Side-chain replacements in a minibinder for a 6-pyruvoyl tetrahydropterin synthase family protein

The target is a 6-pyruvoyl tetrahydropterin synthase family protein from a Thermoplasmatota archaeon. Its site combines highly charged helices with hydrophobic strand residues and neighbouring loops.

Target sequence: MNSIRLELDGWEKSITFSACHILPGHEKCGRMHGHNYAIHLRIEGEPKGKGVVYDFVPIKTKLKEIAERFDHGVLIPAGSENVNIKEDEVLFEIEEDRYIFPKTDSIIMDLERTTAEYLAKYILEKIIEEMRFPDNIKAVEIGVDESRGQGAWARRELDE

Starting binder, 89 residues: GEEDDESSEENLKEFEALMAEVKAVDVNFAKIKKAVKRIVKRADLKATLEMMIIIVELKKKTEDPAKRDFLRSLFSIVDSRYIRLQAAQ

The two are predicted to dock like this:
């Protein structure tokens, strides 16, 4: 198997965003806090044509647009029992605490948690649905760092 | 303006009608998805945000796995429109 791995490092390519969130049930992360995030990409495949595995430009552009979508926002896991979206605001309730955010500052996400693991899966699913991957591409991975050197990766095999 | 607001209200009403179709027993996913893509192309930022909210609220009340997966796919379409509109600002 002549698989080649291509990588985009989100820190080095400025595929980054600043956002805040709350992780219910965590000791420290259960308080509202923020991170500078980076989105990373790995693509595995075999060279085709003139030795090219995959054209980075469209997918890099898409990842930057996704990062911009999240940037300066509050990450809201709409699938969470803690979240109630009202007419003008988003309510996030944890035990005795109530957090109220303007809708326009809220990044409504179709997921249950905003951990790096869930964000990586979320972004990967979006990429798989929106981008085309020719049959020489075997796998796609998305990494999400909450700080340099600390993050999670999600992987999708494309042979099925 | 006022014309944009009226068009957005009509757009959201059409979208809500499509979401009601998702609740039906005999759902045509392909028909609904095609209509959503057409509606979303005309949506502004405010409308796309409301559409996303409508989808996630419906998904919370939906137990059928096929319908939940379909609603996830619709959310992705609407969110991608929001991303493009935001990038154009």

The binder meets the site through helices 3 and 4, and every replacement is in the binder. All structures and binding outcomes here are computed rather than measured.

1. Problem: If we swap in Ile53→Leu, does the binder hold onto the target any differently? Solution: Yes, its predicted hold weakens, so the start remains the running best. Both side chains rest against target Ile85, but contacts shift elsewhere: among other changes, binder Glu50 loses its salt bridge to target Lys103, while binder Lys33 gains one to target Glu129. Leucine branches farther from the backbone, which may seat helix 3 differently.

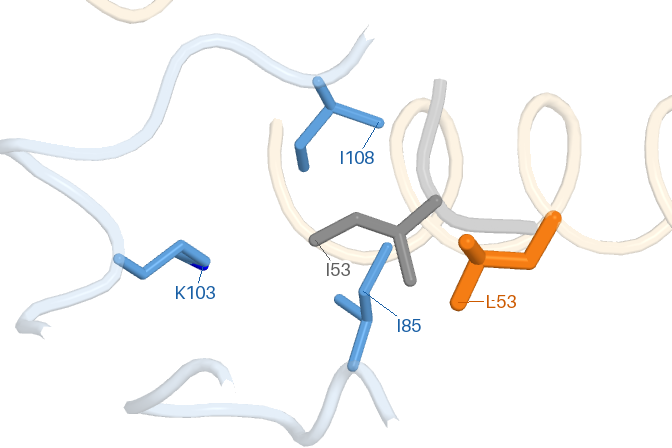
Ile53→Leu, with the old side chain gray, the new one orange, and target Ile85, Lys103 and Ile108 blue. Throughout, dashed lines are the polar contacts of just the one model drawn; the text follows the consensus of the predictions, so the two can differ.

2. Problem: Is the Lys60→Gln variant a stronger or weaker binder than the running best? Solution: Weaker, by prediction, so lysine stays. From helix 3, it hydrogen-bonds to the backbone of target Ala78 and Val83, whereas glutamine only grazes Ala78. A long, positive side chain probably suits these backbone carbonyls better.

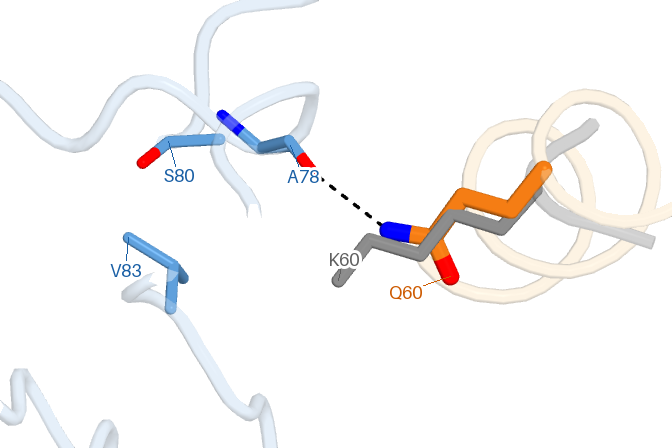
Lys60→Gln beside target Ala78, Ser80 and Val83.

3. Problem: Is binding enhanced by Glu57→Tyr? Solution: No, predicted binding is essentially unaltered, and the variant is set aside. Glutamate on helix 3 hardly reaches target Ile85. Tyrosine lies against it and hydrogen-bonds to its backbone and to target Asn84, yet these added contacts bring no clear benefit.

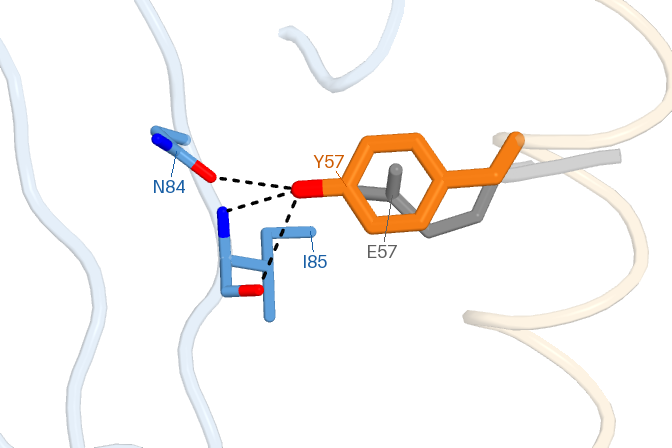
Glu57→Tyr beside target Asn84 and Ile85.

4. Problem: Would ordering Asp79→Glu give me a better binder than I have now? Solution: Yes, it is predicted to be better and becomes the running best. Glutamate on helix 4 keeps aspartate's salt bridges to target Arg69 and Lys126, adds a hydrogen bond to target Tyr122, and nestles against these residues. Its extra methylene probably supplies useful reach, outweighing losses such as the bridge from binder Arg72 to target Glu125.

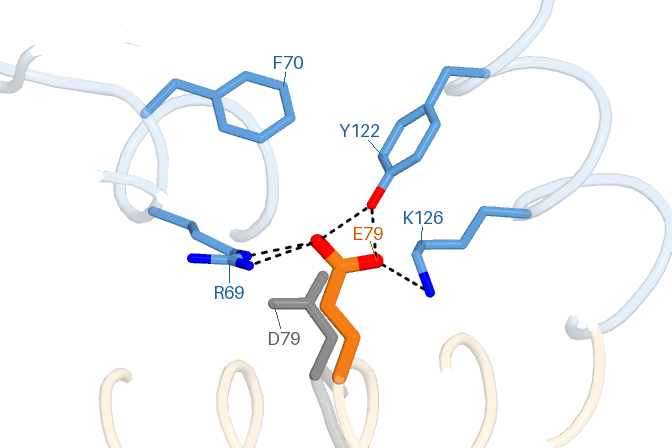
Asp79→Glu among target Arg69, Phe70, Tyr122 and Lys126.

5. Problem: If Lys60→Met, Arg68→Leu and Glu79→Ile were made, would you call the result stronger or weaker? Solution: Far weaker, by prediction, and none is kept. The binder cannot be placed reliably, so its new contacts are unknown. Binder Arg68 only skims target Glu112, but Lys60 and Glu79 make polar bonds that hydrophobic side chains cannot. Their loss is a plausible cause, though the effects cannot be separated.

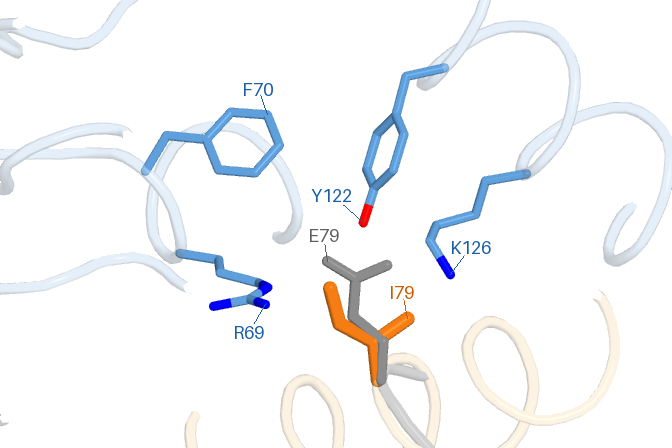
Glu79→Ile, laid onto the earlier pose, with target Arg69, Tyr122 and Lys126.

6. Problem: If we swap in Arg72→His, does the binder hold on any differently? Solution: Yes, it is predicted to hold on better, and it becomes the running best. Arginine on helix 4 forms a salt bridge with target Glu129. Histidine instead hydrogen-bonds to target Asp110 and Glu125 and leans on Asp110, suggesting that a compact polar ring fits well between these acids. Binder Met52 also gains contact with target Arg69.

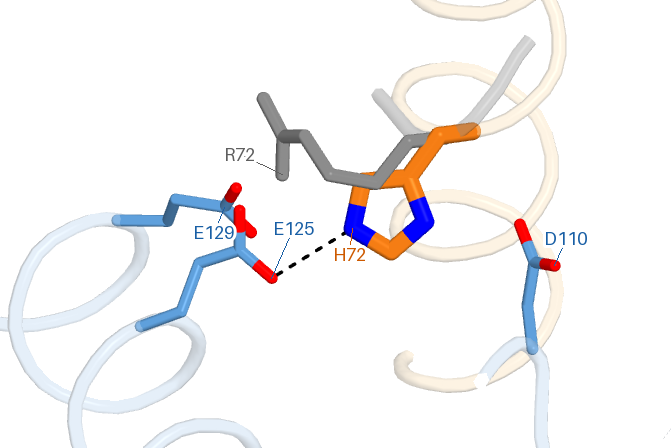
Arg72→His beside target Asp110, Glu125 and Glu129.

7. Problem: Is the variant with Glu50→Lys, Glu79→Pro and Gln86→Leu stronger or weaker than the running best? Solution: Far weaker, as modelled, with no trustworthy placement, so it is dropped. Lysine puts a positive charge where binder Glu50 pairs with target Lys103. Proline removes the acid bridging target Arg69 and Lys126 and may distort helix 4, while binder Gln86 has little contact to lose. No replacement can be blamed alone.

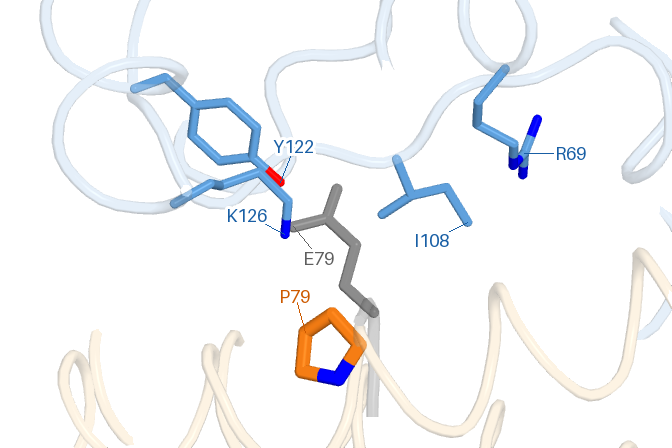
Glu79→Pro with target Arg69, Ile108, Tyr122 and Lys126.

8. Problem: Is binding enhanced by Glu57→Phe, Phe75→Leu and Ile83→Thr together? Solution: No, predicted binding is greatly diminished, the arrangement is uncertain, and the running best stands. On helix 4, Phe75 covers target Met109 and Asp110, while Ile83 lies along target Glu65, Arg69 and Lys126. Smaller side chains may leave these surfaces poorly filled, although the new ring at binder position 57 could also contribute.

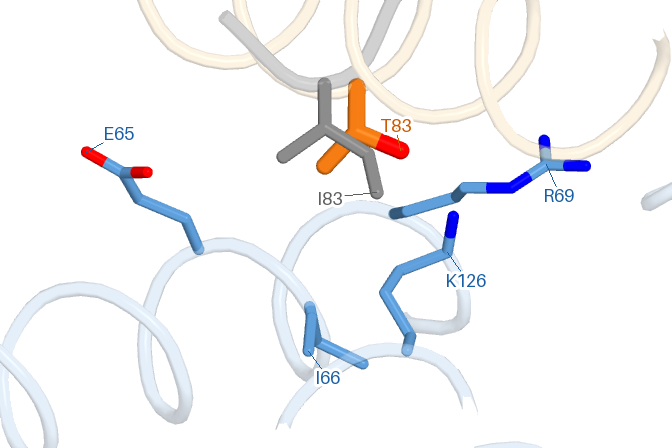
Ile83→Thr, laid onto the earlier pose, with target Glu65, Ile66, Arg69 and Lys126.

9. Problem: Would ordering Ser80→His give me a better binder? Solution: No, a worse one is expected, so serine stays on helix 4. It hydrogen-bonds to target Lys126 and Glu130. Histidine keeps the Glu130 bond but loses Lys126, as do binder Ser76 and Ile83. The larger ring may push that lysine away from its partners.

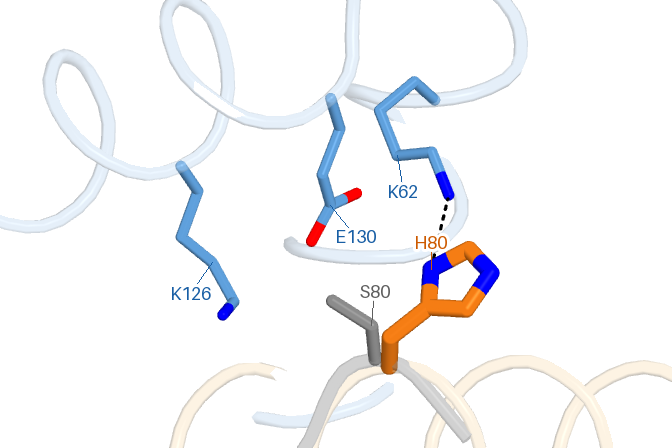
Ser80→His beside target Lys62, Lys126 and Glu130.

10. Problem: If Val25→Asp were made, would you call the result stronger or weaker? Solution: Neither; predicted binding is comparable, and valine stays. This loop position makes no lasting target contact with either side chain, which probably explains the indifference.

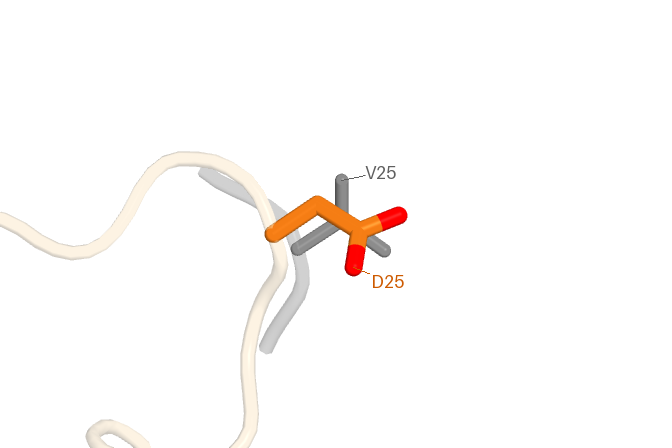
Val25→Asp, with no target residue close enough to draw.

11. Problem: If we swap in Ile53→Val, does the binder hold on any differently? Solution: Not really; the modelled hold is about the same, and the running best stands. Valine still meets target Ile85, though no longer Lys103. Unlike leucine, it shares isoleucine's branching next to the backbone, which may be why it is tolerated.

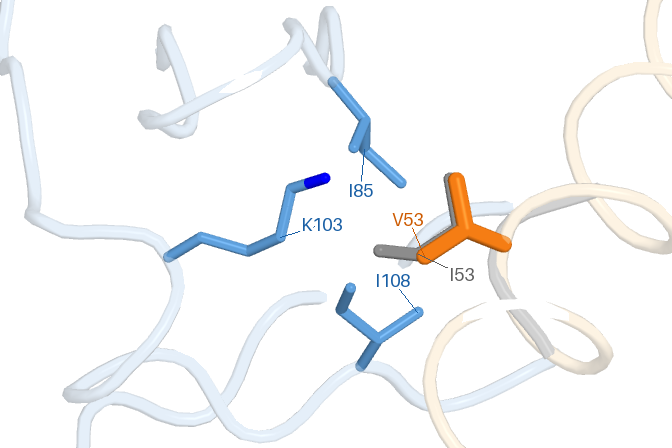
Ile53→Val beside target Ile85, Lys103 and Ile108.

12. Problem: Is the Met52→Gln variant stronger or weaker than the running best? Solution: Weaker, by prediction, so methionine stays on helix 3. It rests against target Arg69, whereas glutamine hydrogen-bonds to that residue. The new bond may not repay the cost of taking an amide out of water.

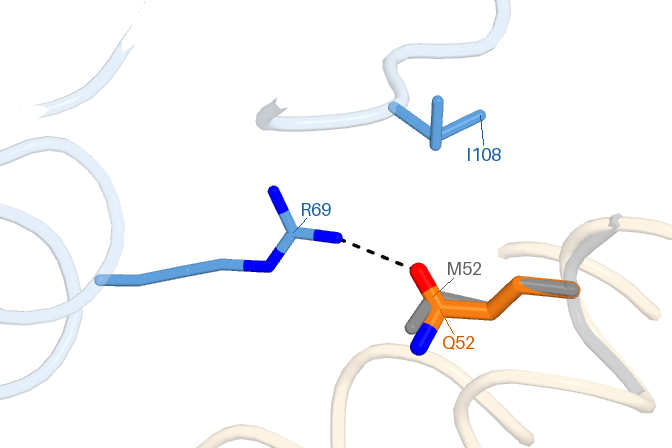
Met52→Gln beside target Arg69 and Ile108.

13. Problem: Is binding enhanced by Leu49→Ser, Lys59→Ile and Glu79→Tyr? Solution: No, it is predicted to fall sharply, no dependable complex emerges, and the variant is discarded. Binder Leu49 has no persistent contact in the running best, but Lys59 pairs with target Asp110, and Glu79 with target Arg69 and Lys126. Removing those charges may be responsible, though each replacement's share is unknown.

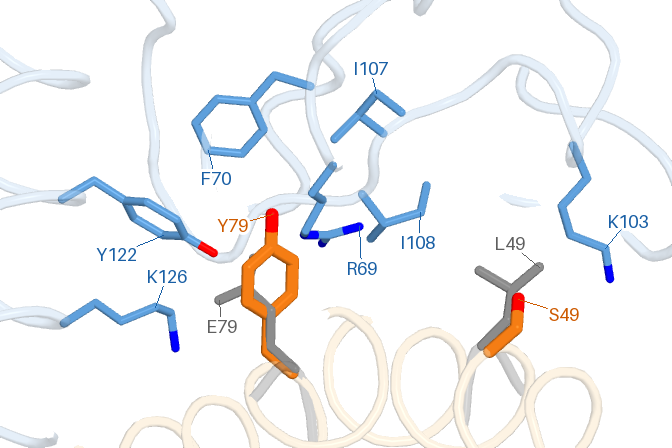
Glu79→Tyr and Leu49→Ser, laid onto the earlier pose, with target Arg69, Lys103, Tyr122 and Lys126.

14. Problem: Would ordering Glu57→Tyr on the present running best give me a better binder? Solution: No, an equivalent one is predicted, and it is not kept. Glutamate brushes target Ile85, and this time tyrosine finds no stable partner, suggesting that its earlier contacts are dispensable.

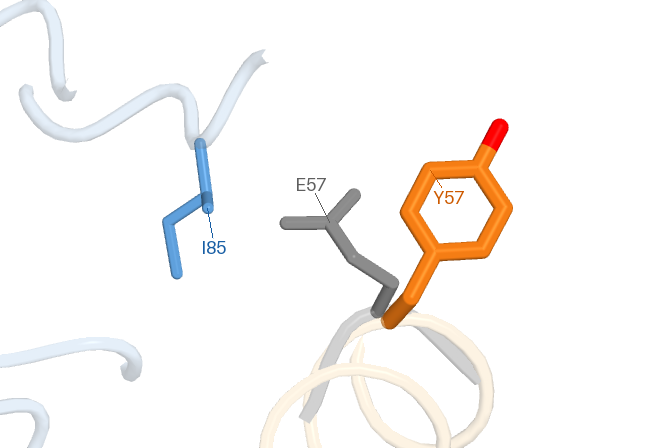
Glu57→Tyr near target Ile85.

15. Problem: If Phe75→Val, Ile83→Gln and Gln86→Asn were made, would you call the result stronger or weaker? Solution: Far weaker, as computed, with the binder's position unresolved, so none is kept. Valine offers less surface than phenylalanine to target Met109 and Asp110, and glutamine puts a polar group where isoleucine meets target Glu65 and Arg69. Lost hydrophobic packing is a plausible cause, but shortening the peripheral binder Gln86 may matter too.

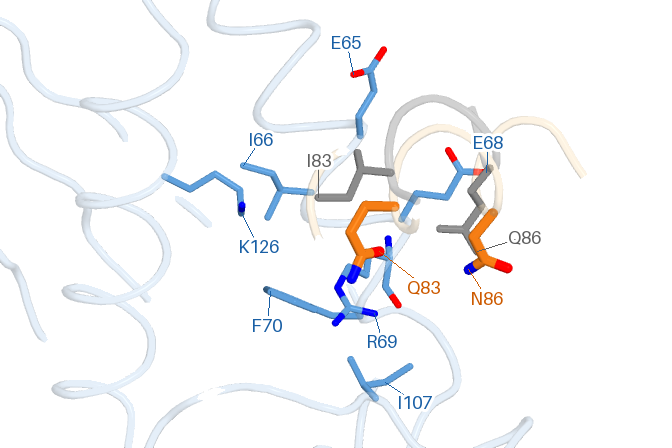
Ile83→Gln and Gln86→Asn, laid onto the earlier pose, with target Glu65, Ile66, Glu68 and Arg69.

16. Problem: If we swap in Ile53→Val, Glu57→Asn and Gln86→Val, does the binder hold on any differently? Solution: Yes, it is predicted to hold on better, and it becomes the running best. Binder Val53 keeps contact with target Ile85. Where the old side chains scarcely reach the target, Asn57 hydrogen-bonds to the backbone of target Ile85, and Val86 sits against target Glu68. Binder Lys60 also gains bonds to the backbone of target Ala78 and Ser80. Since Ile53→Val alone is neutral, the gain probably involves one or both of the other replacements.

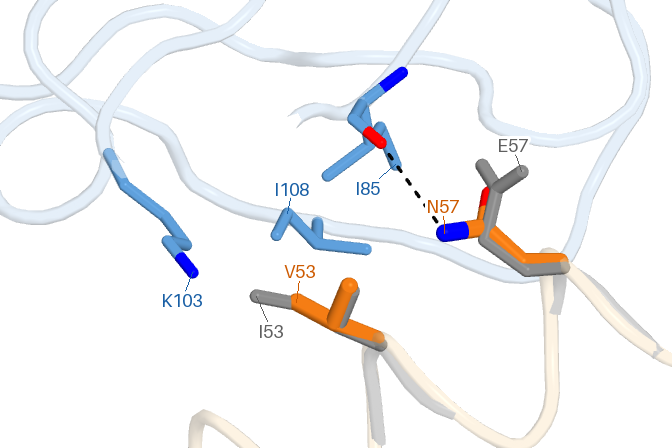
Ile53→Val and Glu57→Asn beside target Ile85, Lys103 and Ile108.

The overall best is variant 16, which carries Ile53→Val, Glu57→Asn, Arg72→His, Asp79→Glu and Gln86→Val. It is predicted to bind far better than the start, with a confidently modelled interface.

Final sequence: GEEDDESSEENLKEFEALMAEVKAVDVNFAKIKKAVKRIVKRADLKATLEMMVIIVNLKKKTEDPAKRDFLHSLFSIVESRYIRLVAAQ

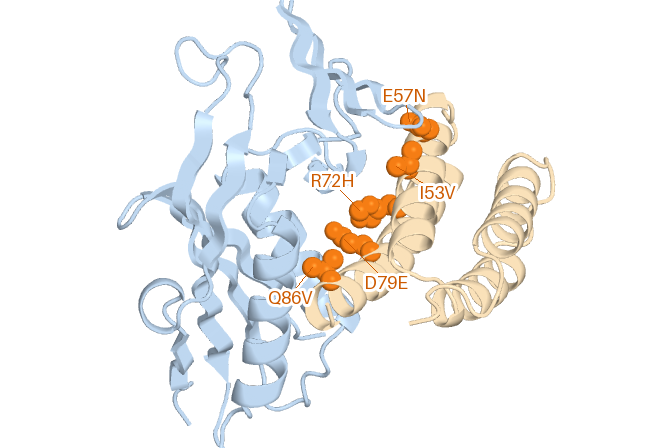
The final complex, with the target pale blue, the binder pale orange, and side chains that differ from the start as orange spheres.

What does this target want from a binder? On helix 4, the predictions favor glutamate at 79 to reach target Arg69, Tyr122 and Lys126, histidine at 72 between target Asp110 and Glu125, and a small serine at 80. Binder Phe75, Ile83 and Val86 supply hydrophobic packing, although these positions are varied only in combinations.

On helix 3, the predictions favor lysine at 60 for the target's backbone, isoleucine or valine at 53 against target Ile85, and methionine over glutamine at 52. Binder Glu50 and Lys59 provide salt bridges and Asn57 a bond to the target's backbone, none of them tested in isolation.

They disfavor leucine at 53, glutamine at 60, histidine at 80 and, most strongly, combinations that remove the acid at 79 or replace Phe75 and Ile83 together with smaller or more polar residues.